The target is a DUF1947 domain-containing protein.

Target sequence: MARHFISRKDSKNLIQLCEKINIDAKSWDKVEIDEHRDEKLYYVKSRPYIYIKGDTIIPTLFLLNDTKPENFSITVDDGAVPHVMNGASVFAQGIVSMDKNIKKDSMVFIRDLKNRYIAVGIAERSAEEVLNDRKGSAARVIHHPGDKILVLA

Starting minibinder sequence: NAFSGLEPKYQEVARQGLRRIKRGARSPAEFRRQGEVLADELEQIPPEEQIIKEAVLAEIERQLAQ

Computed backbone of the complex, before any changes:
């Protein structure tokens, strides 16, 4: 258990990193970090919030369900939920609503009809393109329940 | 089966998640640790129904006993 509290300098760096993925970390206090090799996991209130490996920064579903961000969200129908939670791409046909600010390569926060966040993805096309043609894949999933990002060796 | 009380969509998510974890885990301790994280993640999604977390935890113990 190498988990320990971060410094104020590290907290400022974390805030800047979270801004890149549209997450506001300014109010977080008593942030802990657990590191193994090239992987880092940041904890807030004893819950894992941010995973980092190299240049990859991923918010966890604990963070998303604690904060419920509206910006960059995609709402999917009940038929899509189990597939997306297993890591399948978000297809346009399964989207109920999509934040219009989403552009290609935006990090997106995927949620169900009851506003529960089920996955993190990367948009493959803008919201404008997806909502216009309603065809094909809209986002690939990069974090879903049961993947390995929350368990450092 | 431990998942029989869950809605079908959550049964499949839990079953598939544990299957992936079992395939990747290198020890019973690793399987338990990763399975418990999955249980906590799924509790977040339907917070009114503790049944999902309890079902996943029960299935973890069943698989460790095999």
């Amino acid at each position: 258990m190498a988990r320990h509290f971060i410094s104020r300098k590290d907290s400022k760096n974390l805030i800047q990193l979270c801004e890149k993925i549209n997450i506001d970390a300014k109010s977080w206090d008593k942030v802990e970090i657990d590191e193994h090799r090239d992987e880092k996991l940041y904890y807030v209130k004893s819950r894992p919030y941010i995973y980092i490996k190299g240049d990859t920064i991923i918010p966890t579903l604990f963070l998303l369900n604690d904060t419920k961000p509206e910006n960059f969200s995609i709402t999917v129908d009940d038929g899509a939920v189990p597939h997306v939670m297993n890591g399948a791409s978000v297809f346009a046909q399964g989207i109920v609503s999509m934040d219009k600010n989403i552009k290609k390569d935006s990090m997106v926060f995927i949620r169900d009809l009851k506003n529960r966040y089920i996955a993190v993805g990367i948009a493959e096309r803008s919201a404008e393109e997806v909502l216009n043609d309603r065809k094909g894949s809209a986002a690939r999933v990069i974090h879903h329940p049961g993947d390995k990002i929350l368990v450092l060796a | 089966n431990a998942f029989s009380g869950l809605e079908p969509k959550y049964q499949e998510v839990a079953r598939q998640g544990l299957r992936r974890i079992k395939r990747g885990a290198r020890s019973p301790a690793e399987f338990r640790r990763q399975g418990e994280v999955l249980a906590d993640e799924l509790e977040q999604i339907p917070p009114e129904e503790q049944i999902i977390k309890e079902a996943v935890l029960a299935e973890i113990e069943r698989q460790l006993a095999q």

All structures and outcomes described here were predicted by computation, and none was measured in an experiment.

The first design put leucine in place of Val13 in the binder's first helix, and its predicted binding was about equal to that of the start. Leucine lengthens a hydrophobic side chain by one carbon, but neither version could be placed reliably on the target, so there were no contacts to compare. The starting sequence remained the working design.

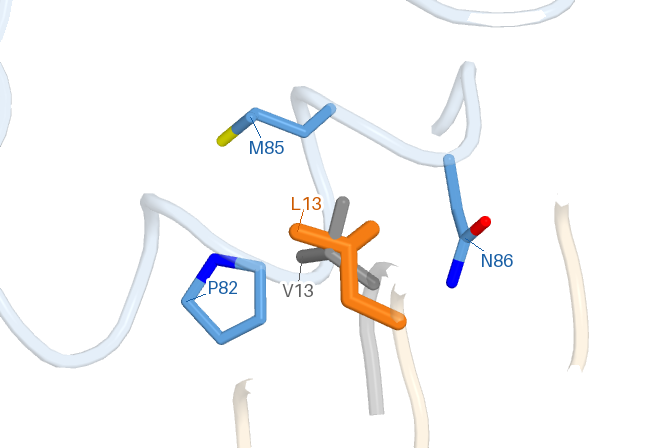
Leucine in place of binder Val13, with the old side chain in gray, the new one in orange, and target residues Pro82, Met85 and Asn86 in blue. Here and below, any dashes link polar atoms that lie close in one sampled model; the description keeps to bonds found in a majority of the models.

With tyrosine in place of Gln16 in the binder's first helix and glutamate in place of Leu38 in its second, affinity was estimated to be lower. Neither this design nor the start had a dependable position on the target, so contacts could not explain the drop. Both replacements were discarded.

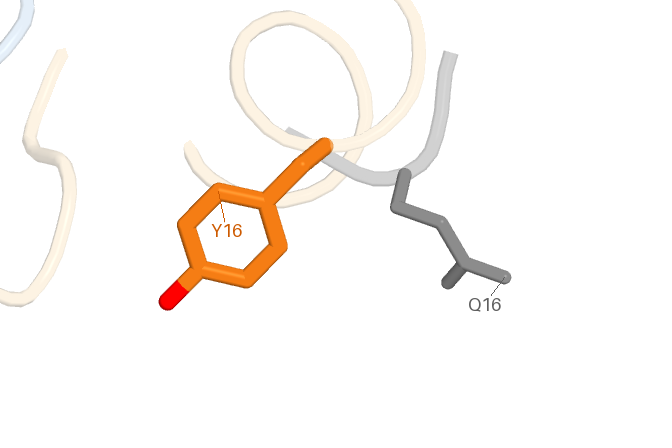
Tyrosine in place of binder Gln16, with the old binder laid onto the new pose and no target residue near enough to draw.

Methionine in place of Gly17, in the binder's first helix, was predicted to be neutral for binding. It added a flexible, nonpolar side chain where there had been none, but how the two proteins met stayed uncertain, and glycine was retained.

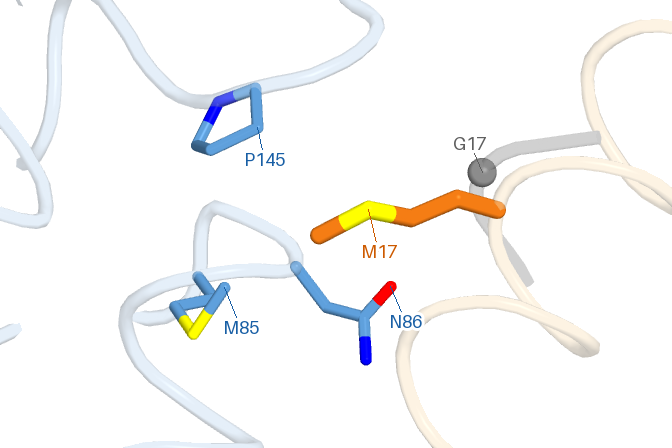
Methionine in place of binder Gly17, with target residues Met85, Asn86 and Pro145.

Putting lysine in place of the binder's Gln16 was expected to make little difference to binding. Trading a neutral amide for a positive charge on the first helix still gave no trustworthy arrangement of the complex, and the working design stayed as it was.

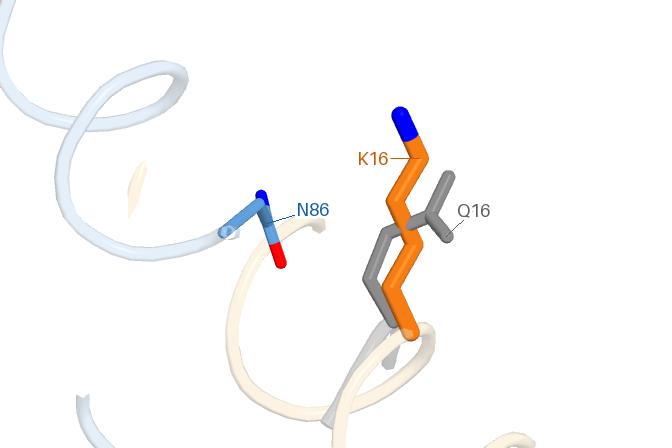
Lysine in place of binder Gln16, with target residue Asn86.

Isoleucine in place of Val37 and phenylalanine in place of Leu42, both in the binder's second helix, were beneficial for predicted binding. The binder now took up a well-defined position, with Ile37 against the target's Leu150 and Phe42 against the target's Met85. Larger hydrophobic side chains plausibly reached these nonpolar partners better, although the share of each could not be separated. The pair was carried forward as the new working design.

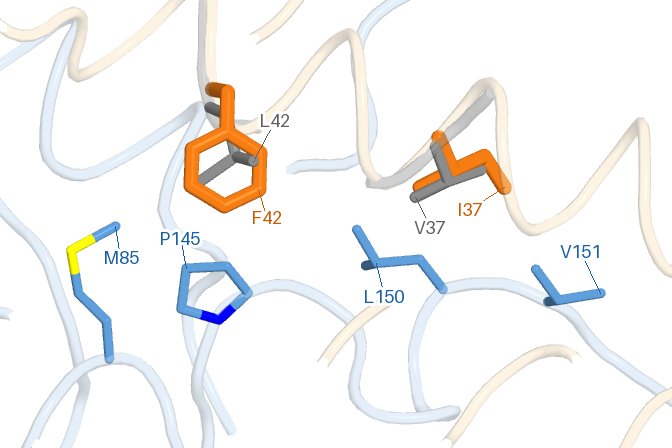
Isoleucine and phenylalanine in place of binder Val37 and Leu42, with target residues Met85, Pro145, Leu150 and Val151.

Arginine in place of the binder's Lys9, together with tyrosine in place of its Leu38, gave a computed loss in affinity. Lys9, on the first helix, had rested against the target's Pro82, and Leu38, on the second, against the target's Pro145. Afterwards the binder's placement was uncertain. Either bulkier side chain may have fitted poorly against its proline, and neither was kept.

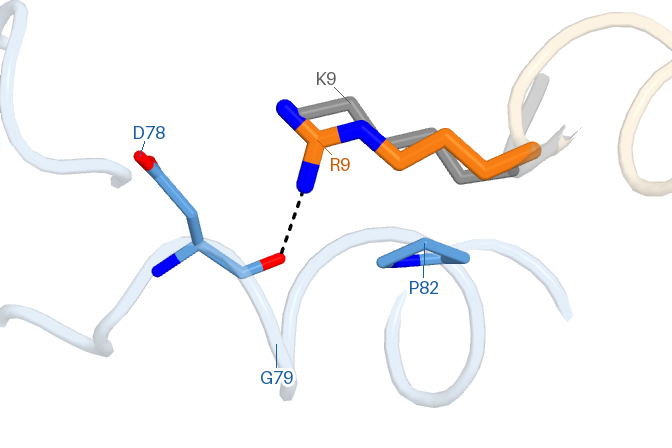
Arginine in place of binder Lys9, with target residues Asp78, Gly79 and Pro82.

With aspartate in place of Arg20 and leucine in place of Ile21 in the binder's first helix, the modelled interface was far worse than the working design's. Arg20 had formed a hydrogen bond with the target's Asn86, while Ile21 had only grazed the target's Gly146. The new design had no reliable position and was dropped. Short, negative aspartate probably could not reproduce arginine's bond, though leucine may also have contributed.

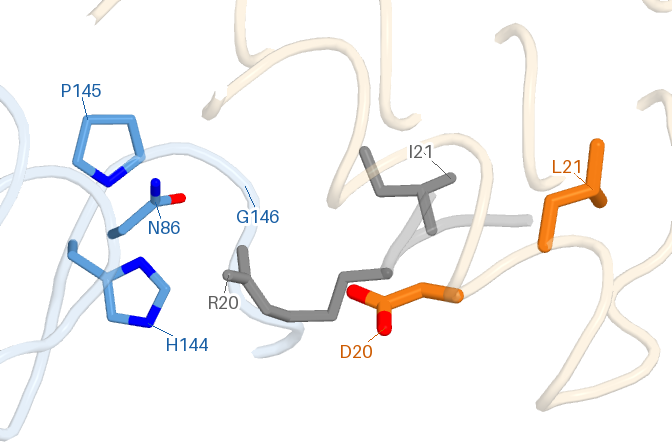
Aspartate and leucine in place of binder Arg20 and Ile21, laid onto the earlier design's pose, with target residues Asn86, His144, Pro145 and Gly146.

Aspartate in place of the binder's Gly24 and leucine in place of its Gln44 lowered the estimated affinity. Gly24, on the first helix, had made no consistent contact. Gln44, on the second, had hydrogen-bonded to the target's Arg47 and lain against its Phe62 and Asn65. A leucine side chain cannot form hydrogen bonds, which may be why the complex became ill-defined, but the added charge at position 24 could also have mattered. Both were set aside.

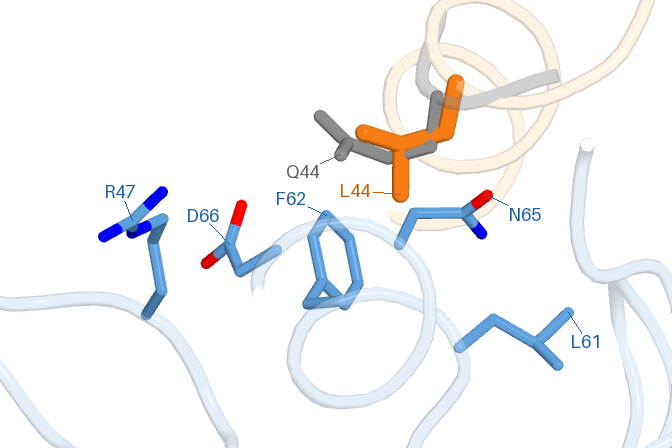
Leucine in place of binder Gln44, with target residues Arg47, Leu61, Phe62, Asn65 and Asp66.

Tyrosine in place of the binder's Phe42 was detrimental to predicted binding. The phenylalanine ring had sat against the target's Met85, and with tyrosine the binder could no longer be placed with confidence. The two differ only by a hydroxyl group, which suggests that this nonpolar spot lacked either room or a polar partner for it. Phe42 stayed.

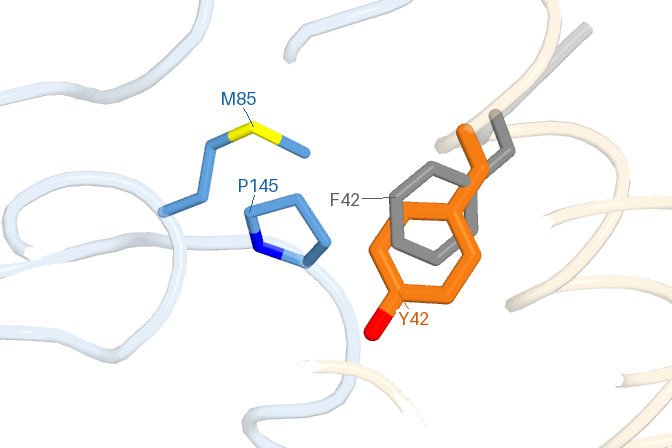
Tyrosine in place of binder Phe42, with target residues Met85 and Pro145.

Valine in place of Glu12 in the binder's first helix, with lysine in place of Glu48 in a binder loop, was expected to weaken binding. Glu12 had just brushed the target's Asn86 and Glu48 had no lasting contact, so the contacts did little to explain why the binder lost its defined position. The shift toward positive charge was one possible cause. Both glutamates were retained.

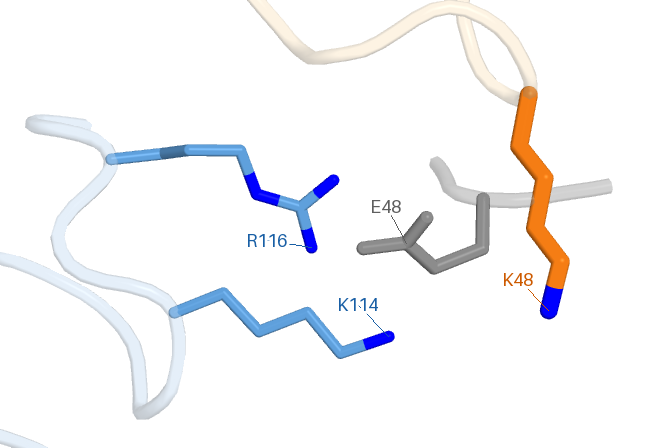
Lysine in place of binder Glu48, laid onto the earlier design's pose, with target residues Lys114 and Arg116.

Leucine in place of the binder's Val13, now tried alongside Ile37 and Phe42, was harmful to modelled binding. Valine had nestled against the target's Pro82 and Met85, whereas the leucine version had no dependable placement. The longer side chain may have been hard to accommodate in this particular working design, and it was not adopted here.

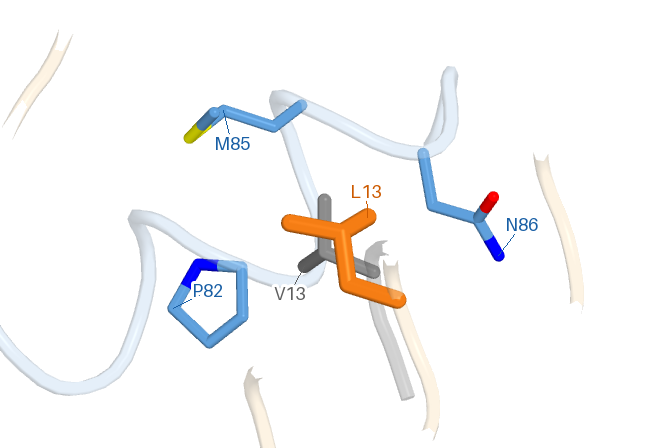
Leucine in place of binder Val13, with target residues Pro82, Met85 and Asn86.

Glutamine in place of the binder's Arg20 and proline in place of its Glu48 brought a large computed loss in affinity. Of the two original residues, only Arg20 had held a steady contact, its hydrogen bond to the target's Asn86. The new complex was too uncertain to read. Glutamine may have lacked arginine's reach or charge, or proline may have distorted the loop. The working design was unchanged.

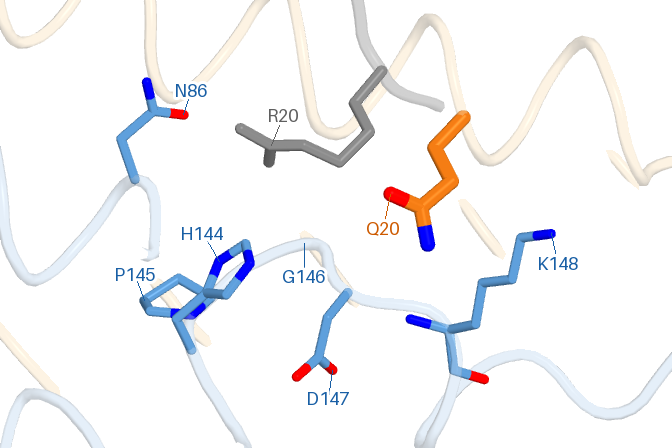
Glutamine in place of binder Arg20, with target residues Asn86, His144, Pro145, Gly146, Asp147 and Lys148.

With phenylalanine in place of Pro46, in the loop after the binder's second helix, the predicted interface was far better. Proline had scarcely reached the target's Arg116, whereas phenylalanine lay against both that residue and the target's Met85. An aromatic ring pairs well with methionine and with arginine's flat charged group, which likely contributed to the gain.

Elsewhere, binder Tyr10 met the target's Val81, and binder Gln44 gained hydrogen bonds to the target's Asp66 and the backbone of its Phe62, while binder Ile45 lost contact with Met85. Phe46 joined the working design.

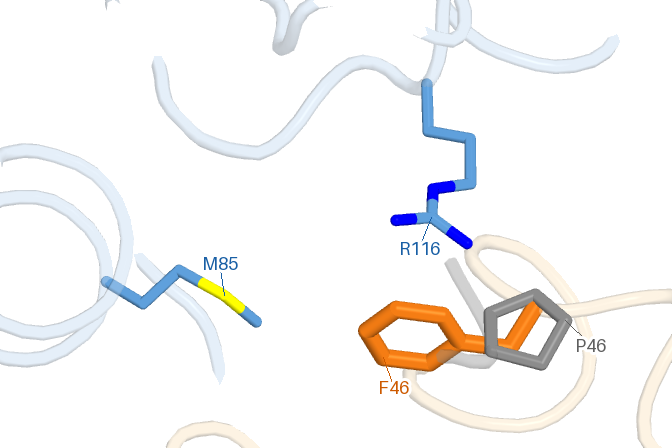
Phenylalanine in place of binder Pro46, with target residues Met85 and Arg116.

For arginine in place of Glu41, in the binder's second helix, affinity was estimated to be far lower. Glutamate had fitted against the target's Phe62, Pro145 and Leu150 and hydrogen-bonded to the backbone of its Gly146. Arginine kept Phe62 and Leu150 and reached the target's Pro48, but lost Pro145 and the hydrogen bond.

The binder also shifted. Its Glu12 and Val13 picked up the target's Asn86 and Pro145, respectively, but its Tyr10, Val13 and Gln16 lost their links to the target's Val81, Pro82 and Asn86. Binder Lys9 came close to another positive residue, the target's Arg116. Arginine's length and its inability to accept a side-chain hydrogen bond probably drove the rearrangement, and it was rejected.

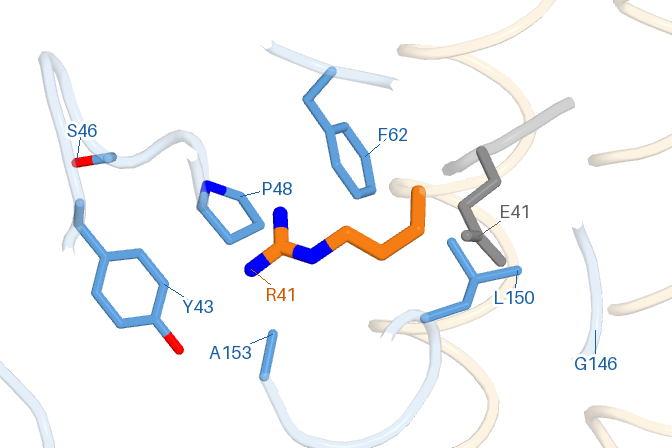
Arginine in place of binder Glu41, with target residues including Pro48, Phe62, Gly146 and Leu150.

Leucine in place of the binder's Arg20 and isoleucine in place of its Asp40 were predicted to be detrimental to binding. Position 40, on the second helix, touched the target's Phe62 with either side chain. Leu20, however, gave up the hydrogen bond to the target's Asn86 and found no stable contact in return. That made it the likelier cause, though it was not tested alone. Neither replacement was kept.

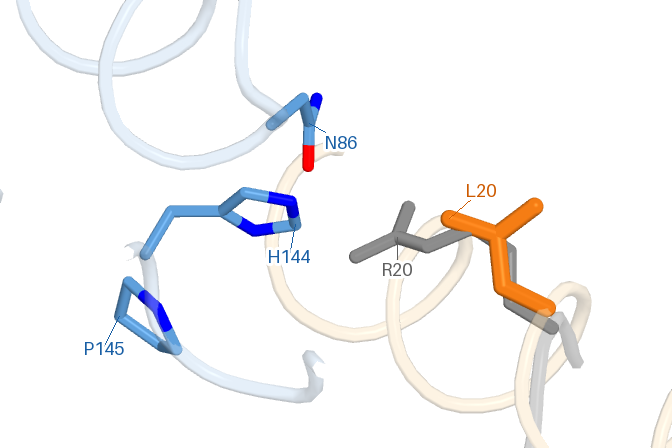
Leucine in place of binder Arg20, with target residues Asn86, His144 and Pro145.

Aspartate in place of the binder's Glu7 and histidine in place of its Phe42 were expected to make binding weaker. Position 7, in a loop, lost a glancing contact with the target's Lys114. His42 only skimmed the target's Met85 and Pro145, so a smaller, more polar ring seemed a poor substitute for phenylalanine against Met85. Binder Arg20 gained a hydrogen bond to the Pro145 backbone, but binder Glu41 drew near the target's similarly negative Asp147. The pair was discarded.

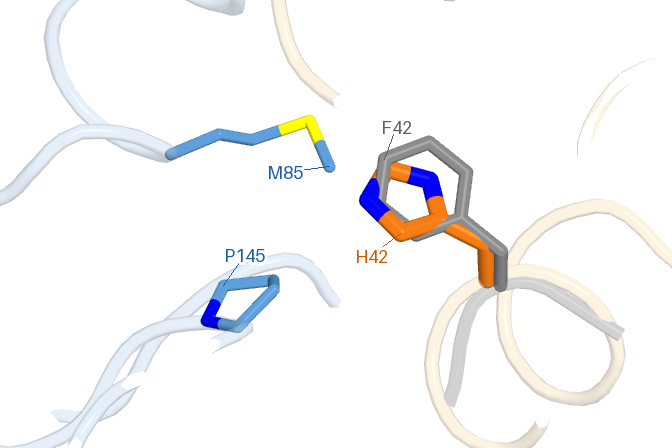
Histidine in place of binder Phe42, with target residues Met85 and Pro145.

Leucine in place of the binder's Val13, combined with glutamine in place of its Glu41, was beneficial for predicted binding. Leu13 touched the target's Pro82 and Met85, as valine had. Gln41 lost the target's Leu150 but kept its Phe62 and Pro145 and the hydrogen bond to its Gly146 backbone. Along the first helix, binder Lys9 and Tyr10 left the target's Pro82 and Val81, while binder Arg20 and Ile21 settled against the target's His144 and Gly146. The backbone of binder Gly24 also hydrogen-bonded to the target's Lys148.

Glutamine keeps glutamate's shape without its charge, which may suit a site near the target's Asp147. Leu13 had not helped alone, but those designs lacked Phe46, so neither replacement could be given the credit. Both entered the working design.

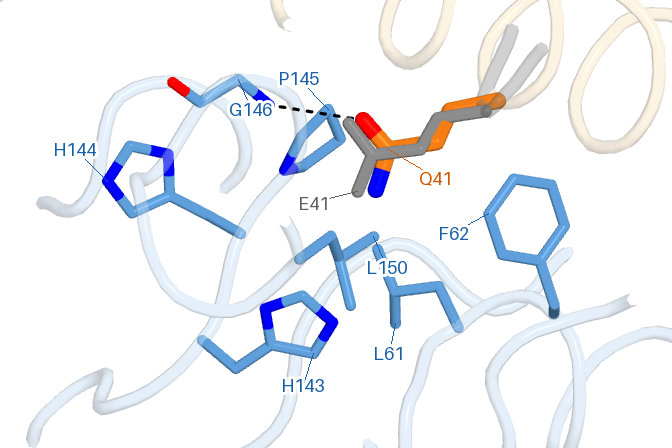
Glutamine in place of binder Glu41, with target residues including Phe62, Pro145, Gly146 and Leu150.

Arginine in place of the binder's Asn1 and methionine in place of its Gly17 gave a computed loss in affinity. Position 1, at the tip of the chain, had no regular contact either way. Met17 reached the target's Pro145, which glycine had not, and the binder shifted. Its Lys9, Leu13 and Phe42 gained contacts with the target's Pro82, Asn86 and Pro145, but its Arg20, Ile21 and Gly24 lost those with the target's His144, Gly146 and Lys148. Methionine's bulk may have levered that end of the first helix away. Neither replacement was carried forward.

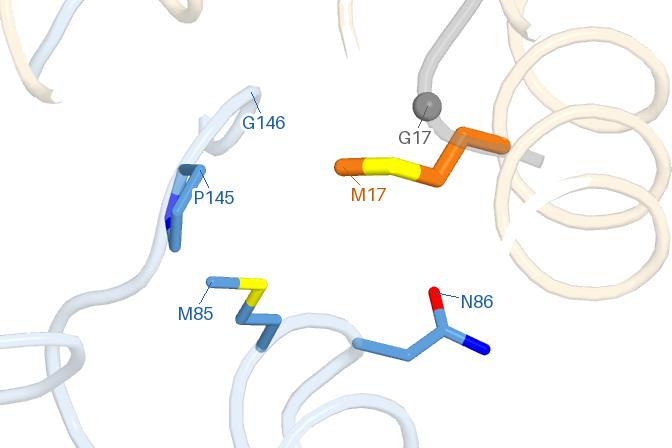
Methionine in place of binder Gly17, with target residues Met85, Asn86, Pro145 and Gly146.

The best design overall carried leucine in place of Val13, isoleucine in place of Val37, glutamine in place of Glu41, and phenylalanine in place of both Leu42 and Pro46. It was predicted to bind far better than the start, and its interface was modelled with confidence.

Final minibinder sequence: NAFSGLEPKYQELARQGLRRIKRGARSPAEFRRQGEILADQFEQIFPEEQIIKEAVLAEIERQLAQ

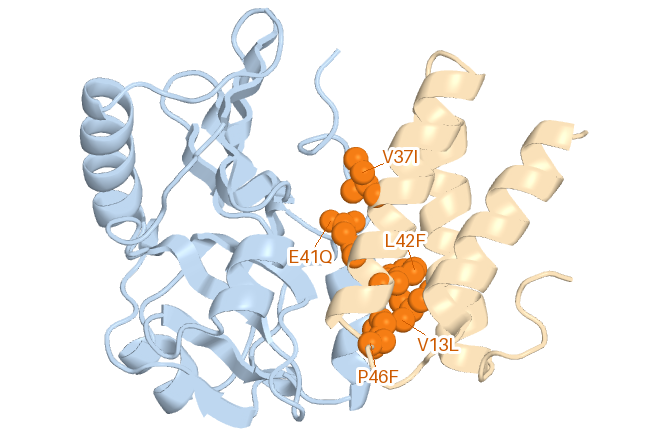
The whole final complex, with the target in pale blue, the binder in pale orange, and the side chains that differ from the start as orange spheres.

For this target, the predictions favored surrounding its Met85 with hydrophobic side chains, supplied by binder Leu13, Phe42, Ile45 and Phe46. Phenylalanine at position 46, which also met the target's Arg116, was the clearest single gain, while leucine at position 13 depended on its context. Further nonpolar contact came from binder Ile37 against the target's Phe62 and Leu150, and binder Leu38 against its Pro145.

They also favored polar side chains able to reach specific partners: a glutamine-sized hydrogen-bond acceptor at binder position 41 for the target's Gly146 backbone, Gln44 for the target's Asp66 and Phe62 backbone, and Gln16 and Arg20 for the target's Asn86.

The predictions argued most directly against arginine at binder position 41 and tyrosine at 42. On the less certain evidence of paired replacements, they also disfavored giving up Arg20, Leu38 or Gln44, placing histidine at 42, and adding bulk at Gly17 once the first helix lay close to the target.